The antibody Fv studied here covers a surface made of helices and a short connecting loop on its target, a helix-turn-helix domain-containing protein from Eubacteriales. All structures and outcomes below come from computation and remain untested predictions.

Target sequence: MSAHELVKRIRLSLGLSQMAFAQQMHVSFSTISRWENGHAQPNRLAIITLIDLCQKEQTCLELLPDLQVLSGNKSILS

Starting Fv, numbered sequentially along each chain: VH: QVQLQQSGAEVKKPGESLKISCKGSGYSFTDYWIGWVRQMPGKGLEWMGIIYPEFSITRYSPSFQGQVTISADKSISTAYMQWSSLKASDTAMYYCARLGTEYDPERQGLIETGFDIWGQGTMVTVSS VL: DIQMTQSPSTLSASVGDRVTITCRASQSIGRTLAWYQQKPGKAPKLLIYQASTLQSGVPSRFSGSESGTEFTLTISSLQPDDFATYYCQQYSLRTMTFGQGTKLEIK

Computed backbone of the complex, before any changes:
Amino acid sequence: MSAHELVKRIRLSLGLSQMAFAQQMHVSFSTISRWENGHAQPNRLAIITLIDLCQKEQTCLELLPDLQVLSGNKSILS
Amino acid sequence: QVQLQQSGAEVKKPGESLKISCKGSGYSFTDYWIGWVRQMPGKGLEWMGIIYPEFSITRYSPSFQGQVTISADKSISTAYMQWSSLKASDTAMYYCARLGTEYDPERQGLIETGFDIWGQGTMVTVSS
Amino acid sequence: DIQMTQSPSTLSASVGDRVTITCRASQSIGRTLAWYQQKPGKAPKLLIYQASTLQSGVPSRFSGSESGTEFTLTISSLQPDDFATYYCQQYSLRTMTFGQGTKLEIK
């Protein structure tokens, strides 16, 4: 699954606007928009933050394997 | 033209099941949340829940969680609401509506614009 | 859970009047507030979103404003077509909430 699809699914599953999601991710509004339209890629720290957010909110846990692959980490939270 | 077309009026008895539909046309159906809104006779609007059809992601109002099932078939651009066992208190008008979005060039991102397109409503009457 | 308290419940006014309808959120919702108009037997129609942005095709006599958690819909010069029921709605959080409505009646 692509990074931009993962970011979007996590945001939608949390029920967040791009602006509210940006606040939780500690990035700009435009950064979220660029991630979701594929014009930028989240870096490894951003992917780790997404993993932490999914675990904290107990949401999108089925996406953790895909996030781990993008972070360069195969082993896992299954 | 952008529109949401709902299924026709229903007359049912308590205990019966029902599935009503909301078909989108004239826009990219899977790119927008579809919400469901109840209006009991003579009463105000009540949000019931929303679905993002591309991923079948649903969110329910706490008042309606467990009372109805919201679903979608993105291959035919259609959202559904379903009751497993209707009650007389389910008698109401049911609207579907699209949660609009637009690009904000100053903020360089998408913002939500409220429910910008509404279906015509489906009247559901439940009486013994 | 966010409550939206809308006032007044009913408003009587004459053509040409300036009218205001108020909606208060029980907590901060930023600018994620919409206003709808509904006429009997019809679906609601979006008037204003993001607290103050006028929807395309809506007459300029409609306007919205906000101060903190208080939101106002204003009709600057009431027209015969404006007699309807009006609803506010917050859409900023994981749930969405409508106000209870304001029926605007001819005096």
């Amino acid at each position: 699954m692509s990074a931009h699809e993962l970011v979007k699914r996590i945001r939608l599953s949390l029920g967040l606007s791009q602006m509210a999601f940006a606040q939780q991710m500690h990035v700009s509004f435009s950064t979220i928009s660029r991630w979701e339209n594929g014009h930028a890629q989240p870096n490894r720290l951003a992917i780790i933050t997404l993993i932490d957010l999914c675990q904290k909110e107990q949401t999108c846990l089925e996406l953790l394997p895909d996030l781990q692959v993008l972070s360069g980490n195969k082993s896992i939270l299954s | 033209q952008v529109q949401l077309q709902q299924s026709g009026a229903e007359v049912k008895k308590p205990g019966e099941s029902l599935k009503i539909s909301c078909k989108g046309s004239g826009y990219s159906f899977t790119d927008y949340w579809i919400g469901w809104v109840r209006q009991m006779p003579g009463k105000g609007l009540e949000w019931m829940g929303i679905i993002y059809p591309e991923f079948s992601i649903t969110r329910y109002s706490p008042s309606f969680q467990g009372q109805v099932t919201i679903s979608a078939d993105k291959s035919i651009s259609t959202a559904y609401m379903q009751w497993s066992s209707l009650k007389a208190s389910d008698t109401a008008m049911y609207y579907c509506a699209r949660l609009g979005t637009e690009y904000d060039p100053e903020r360089q991102g998408l913002i939500e614009t409220g429910f910008d397109i509404w279906g015509q409503g489906t009247m559901v009457t439940v009486s013994s | 859970d966010i409550q939206m308290t809308q006032s007044p419940s009913t408003l009587s006014a004459s053509v040409g009047d300036r009218v205001t309808i108020t909606c208060r959120a029980s907590q901060s919702i930023g600018r994620t507030l919409a206003w709808y108009q509904q006429k009997p037997g019809k679906a609601p129609k979006l008037l204003i979103y993001q607290a103050s942005t006028l929807q395309s095709g809506v007459p300029s006599r409609f306007s919205g404003s906000e101060s903190g958690t208080e939101f106002t819909l204003t009709i600057s010069s009431l027209q015969p077509d404006d007699f309807a029921t009006y609803y506010c709605q917050q859409y900023s959080l994981r749930t969405m909430t409508f106000g209870q409505g304001t029926k605007l009646e001819i005096k």

Initially, heavy-chain W33, Y52, F55 and I57 surround target L12, and heavy-chain R59 and light-chain R94 hydrogen-bond to the nearby target backbone. CDR-H3 lies across target S17, Q18, M19, F29 and S30. Each design is built on, and compared with, the best so far, called the incumbent.

Heavy-chain Y52S/T58K, in CDR-H2, sends computed binding sharply down, and no reliable pose emerges. Y52 hydrogen-bonds to target K8 and packs against K8 and L12, whereas T58 has no steady contact. Serine is probably too short to replace the ring, though the lysine may also contribute.

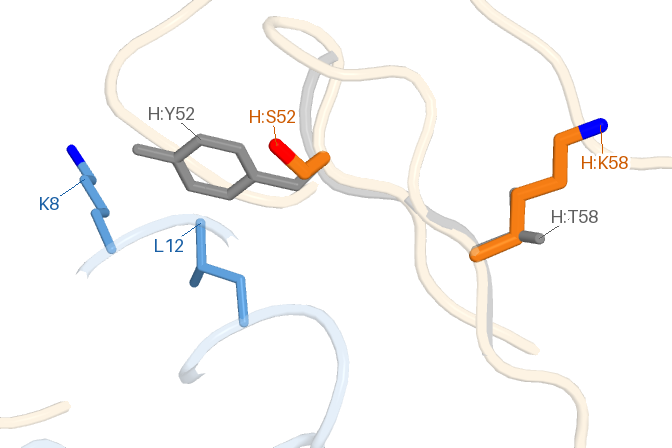
Heavy-chain Y52S/T58K laid onto the incumbent's pose by target K8 and L12, with old side chains gray, new ones orange and target residues blue. Only one of the repeated predictions is pictured each time, with dashes for its possible hydrogen bonds; the description keeps to bonds found in a majority of the models.

Heavy-chain F55M with light-chain L93E gives a large predicted loss and an uncertain pose. F55 rests on target E5, R9 and L12, while L93, in CDR-L3, grazes target G15. Either losing a rigid ring or bringing charge to the target loop could be responsible.

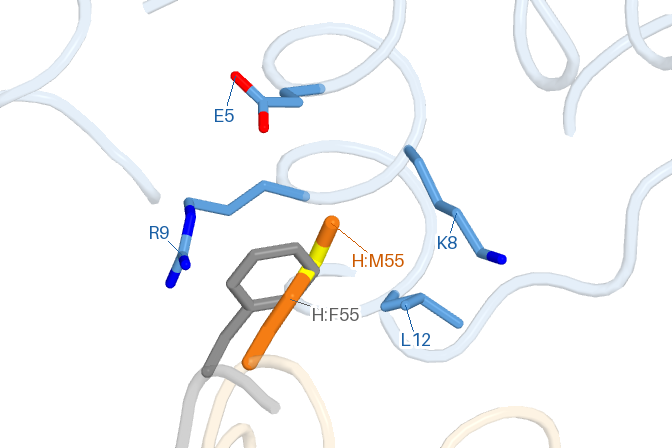
Heavy-chain F55M with target E5, K8, R9 and L12.

Heavy-chain R107K/E112Y, in CDR-H3, badly underperforms in silico, leaving the pose unresolved. R107 lies against target M19 and F29, and E112 against target S17. Lysine keeps the charge but lacks arginine's flat tip, and tyrosine replaces an acid with a bulky ring; their effects cannot be separated.

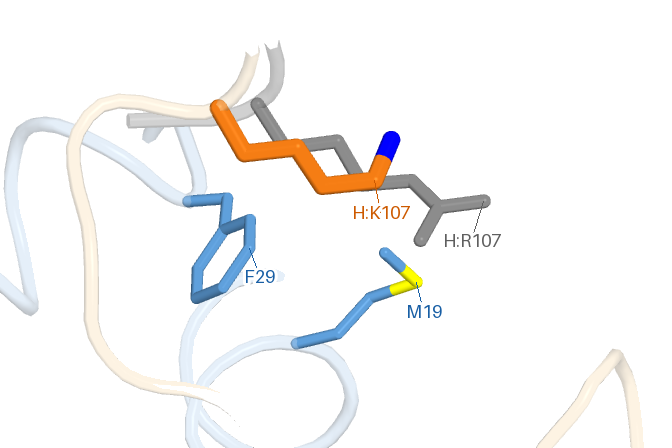
Heavy-chain R107K with target M19 and F29.

With heavy-chain Y103E/Q108E, computed binding goes up, and the design becomes the incumbent. Position 103 gives up a faint contact with target S33. Position 108, formerly against target S30, now hydrogen-bonds to S33 through backbone, and heavy-chain D104 reaches target F29. The loop may settle better, but neither substitution can be credited alone.

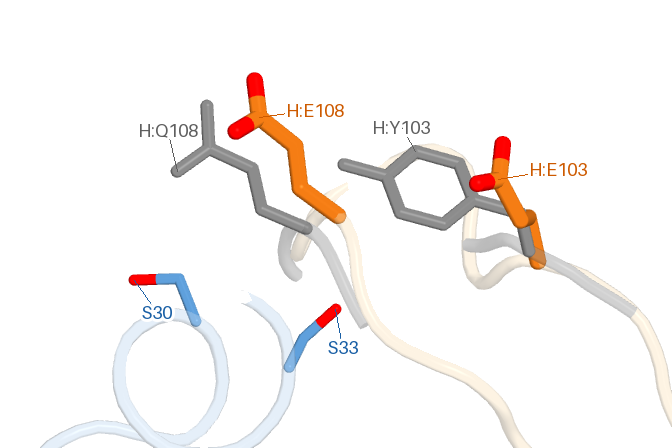
Heavy-chain Y103E/Q108E with target S30 and S33.

Heavy-chain E112N produces a large predicted loss. Glutamate packs against target S17, but the shorter, neutral asparagine holds no steady contact. This single substitution suggests that reach, negative charge or both matter here, consistent with the earlier E112Y result.

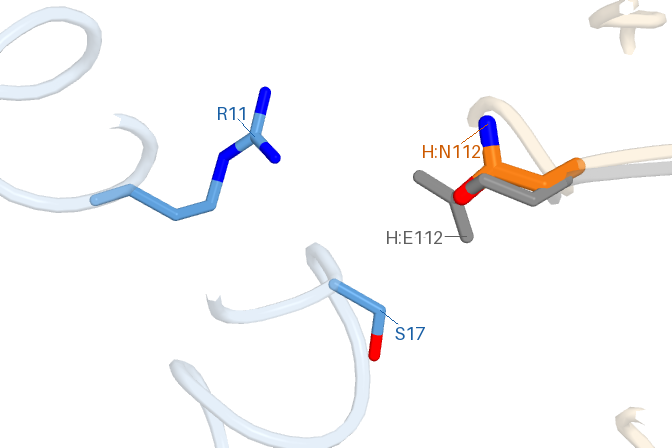
Heavy-chain E112N with target R11 and S17.

Heavy-chain R107S/I111R leaves computed binding about level, so the incumbent stays. Serine keeps the contact with target F29 but not M19, and position 111 loses its hold on F29. Meanwhile heavy-chain E108 forms a salt bridge with target R34, perhaps offsetting the lost packing.

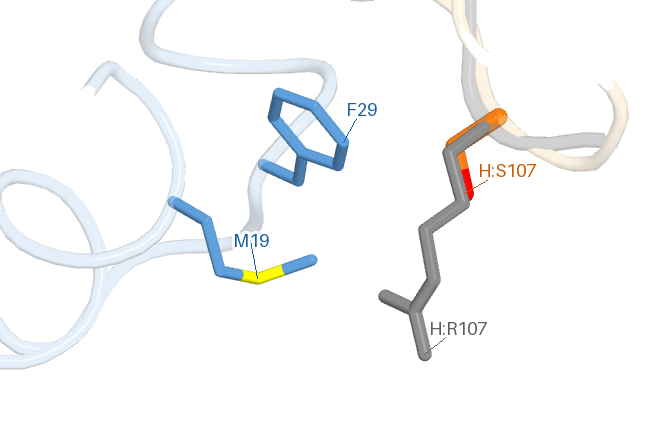
Heavy-chain R107S with target M19 and F29.

Light-chain S92Q outperforms the incumbent in silico and replaces it. Neither side chain steadily touches the target, so the effect is presumably indirect. Heavy-chain I57 gains contact with target R9 and heavy-chain E108 with target F29, while light-chain R94 leaves target L16.

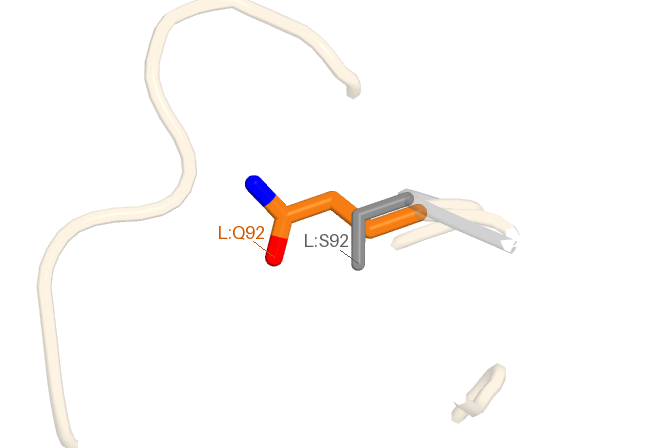
Light-chain S92Q, with no target residue near enough to draw.

Heavy-chain G109D drives computed binding far down, with no dependable pose. The glycine only brushes target Q18, F29 and S33. Aspartate would put a charge beside the F29 ring, where shedding its water is likely to be costly.

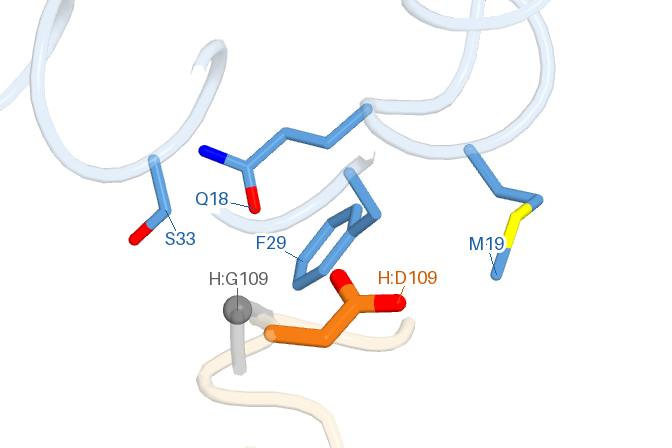
Heavy-chain G109D with target Q18, M19, F29 and S33.

Heavy-chain T113I with light-chain L93R is a large predicted loss. Position 113 has no steady contact in either form. L93 packs on target G15 and L16, but arginine only skims these and Q24. Heavy-chain I57 loses target R9 and heavy-chain D104 and E108 lose target F29, although heavy-chain R107 gains M19 and F29, and E108 a backbone hydrogen bond to target S33. Looser packing at 93 is one plausible cause.

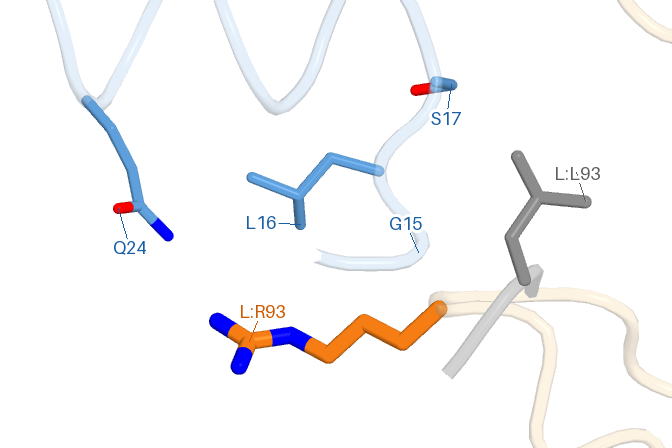
Light-chain L93R with target G15, L16, S17 and Q24.

Heavy-chain R59F/G109V brings a predicted gain and is carried forward. Phenylalanine still covers target G15 but drops arginine's hydrogen bond to the S13 backbone. Valine packs against target Q18, M19 and F29, where glycine made only glancing contacts. Heavy-chain R107 gains target M19 and F29 and heavy-chain L110 gains Q18, while CDR-H2 sheds some packing on target E5, K8 and R9. Filling a nonpolar gap at 109 is an attractive explanation, though F59 may share the credit.

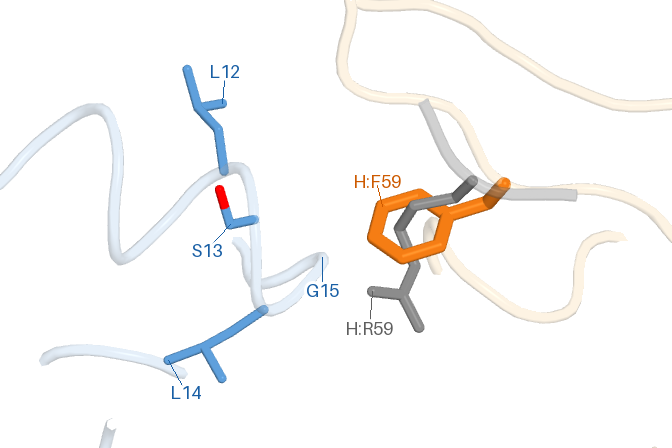
Heavy-chain R59F with target L12, S13, L14 and G15.

Heavy-chain E108L performs much like the incumbent in silico and is not retained. Glutamate rests on target S30, while leucine only grazes F29, S30 and S33. The acid therefore seems dispensable in this setting.

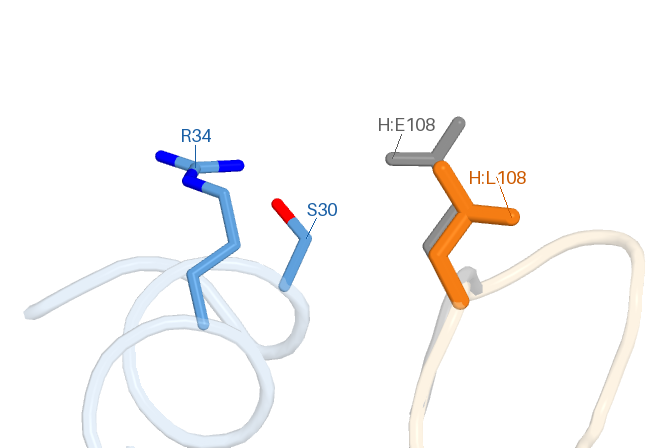
Heavy-chain E108L with target S30 and R34.

For heavy-chain F59Y/I111F, computed binding falls steeply and the pose becomes uncertain. F59 sits on target G15, and I111 is barely in reach of target M19. Both substitutions add bulk, so crowding by either the hydroxyl or the new ring is possible.

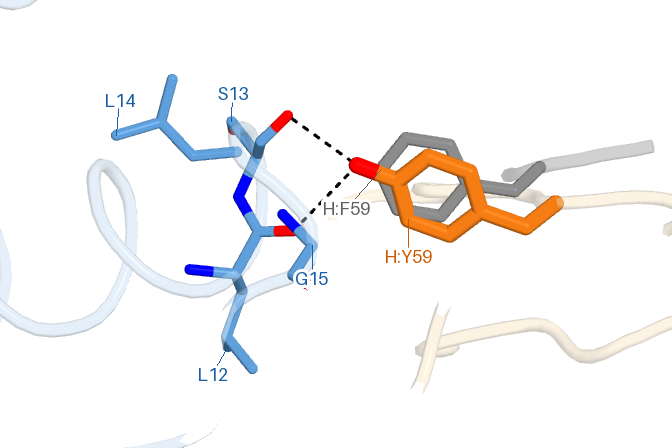
Heavy-chain F59Y with target L12, S13, L14 and G15.

Heavy-chain I57V/V109N underperforms in silico by a wide margin. The shorter residue at 57 keeps target S13 but loses L12. Asparagine at 109 touches target F29 and hydrogen-bonds to its backbone, yet abandons Q18 and M19; heavy-chain R107 also loses M19, and heavy-chain L110 its packing on Q18. The new bond apparently cannot repay the packing lost at the two sites.

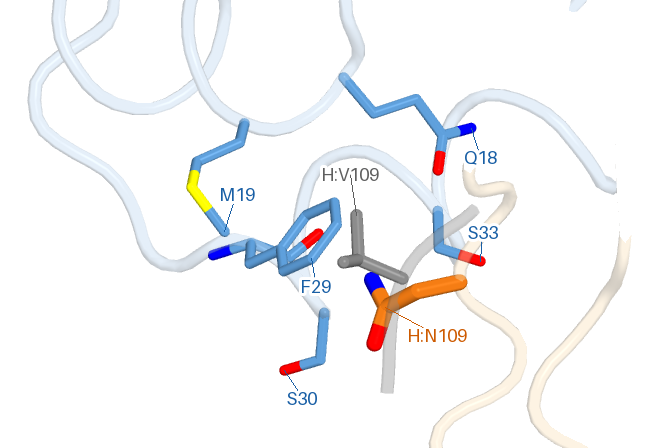
Heavy-chain V109N with target Q18, M19, F29, S30 and S33.

Heavy-chain Y52S/R107W yields a large predicted loss. Serine loses the hydrogen bond to target K8 and scarcely reaches L12, while tryptophan retains target F29 but not M19. A new salt bridge from heavy-chain E54 to K8 and contact between heavy-chain F55 and target E5 do not compensate. Both designs with Y52S fare poorly, which implicates the tyrosine without isolating it.

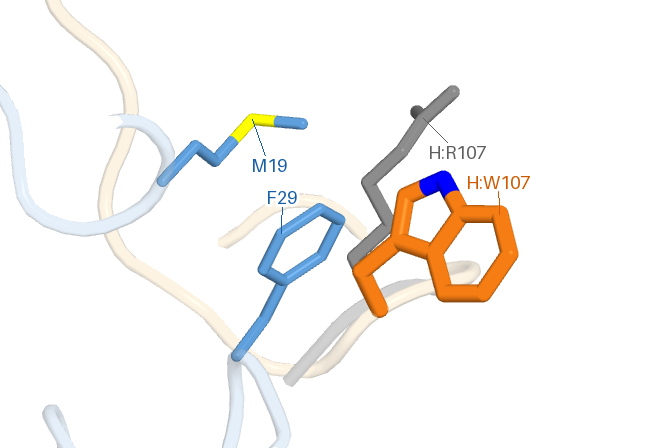
Heavy-chain R107W with target M19 and F29.

Heavy-chain W33K, in CDR-H1, takes computed binding sharply down, and no credible pose remains. The tryptophan packs against target L12. A flexible, charged lysine is probably a poor substitute for that broad ring beside a nonpolar side chain.

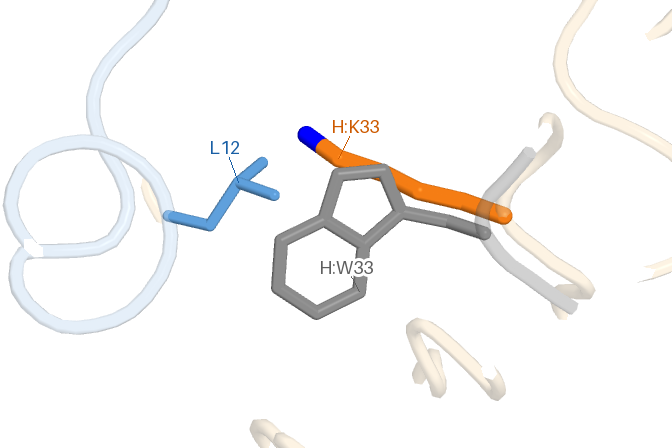
Heavy-chain W33K with target L12.

Heavy-chain V109L gives a predicted loss of moderate size. Leucine touches the same target Q18, M19 and F29 as valine, but neighbouring heavy-chain L110 stops packing on Q18. The longer side chain may nudge the loop outward, suggesting that size matters as well as hydrophobicity.

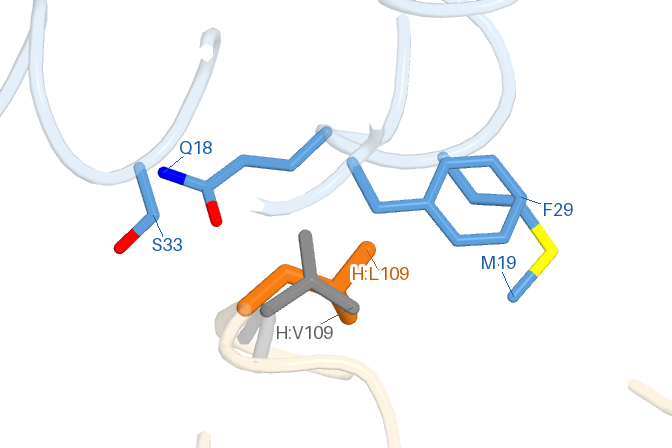
Heavy-chain V109L with target Q18, M19, F29 and S33.

Heavy-chain F55E with light-chain L93Y falls far behind the incumbent in silico, without a trustworthy pose. F55 covers target R9 and L12, and L93 covers target G15 and L16. Glutamate might pair with R9 but would cover L12 poorly, and tyrosine may crowd the target loop; either could explain the result.

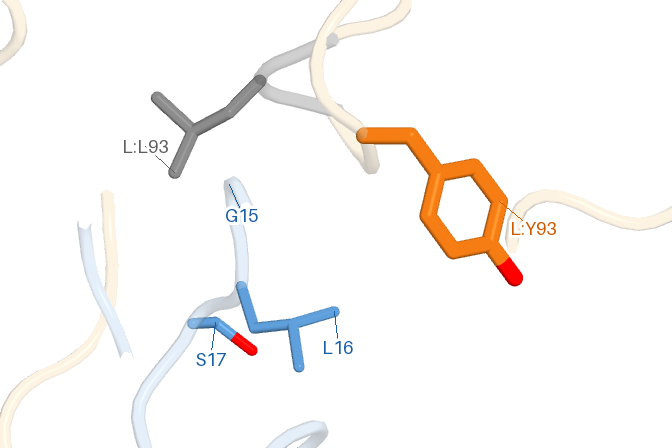
Light-chain L93Y laid onto the incumbent's pose by target G15, L16 and S17.

The best design overall carries heavy-chain R59F/Y103E/Q108E/G109V and light-chain S92Q. Its computed binding is far above that of the starting Fv, and its interface is modelled with confidence.

Final sequence: VH: QVQLQQSGAEVKKPGESLKISCKGSGYSFTDYWIGWVRQMPGKGLEWMGIIYPEFSITFYSPSFQGQVTISADKSISTAYMQWSSLKASDTAMYYCARLGTEEDPEREVLIETGFDIWGQGTMVTVSS VL: DIQMTQSPSTLSASVGDRVTITCRASQSIGRTLAWYQQKPGKAPKLLIYQASTLQSGVPSRFSGSESGTEFTLTISSLQPDDFATYYCQQYQLRTMTFGQGTKLEIK

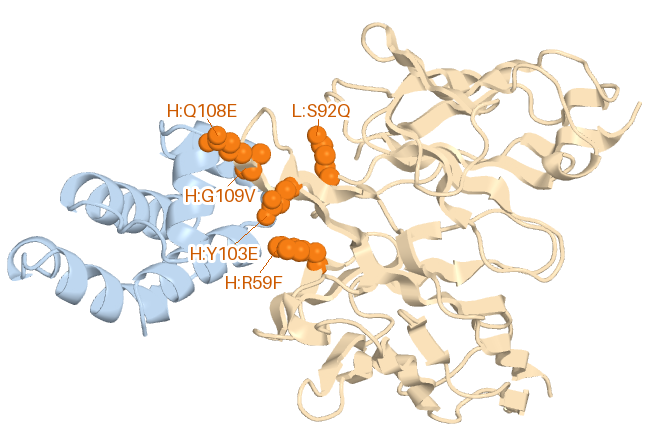
The final complex, with the target pale blue, the binder pale orange and side chains that differ from the start as orange spheres.

The predictions favor a binder that encloses target L12 with aromatic and nonpolar side chains: heavy-chain W33, Y52, F55 and I57, with Y52 also hydrogen-bonding to target K8. Along the target loop, they favor heavy-chain F59 and light-chain L93 over G15, light-chain R94 bonded to the L14 backbone, and heavy-chain E112 against S17. Of these positions, only heavy-chain 33 and 112 are tested singly.

Against target Q18, M19 and F29, the preferred residue is a compact nonpolar valine at heavy-chain 109, supported by heavy-chain R107 and by L110 with its backbone hydrogen bond to Q18. Heavy-chain 108 accepts glutamate or leucine, and light-chain Q92 appears to help indirectly. The changes to avoid, as modelled, are shrinking or charging the residues around target L12, replacing heavy-chain E112 or light-chain L93, and putting a charged, polar or larger side chain at heavy-chain 109.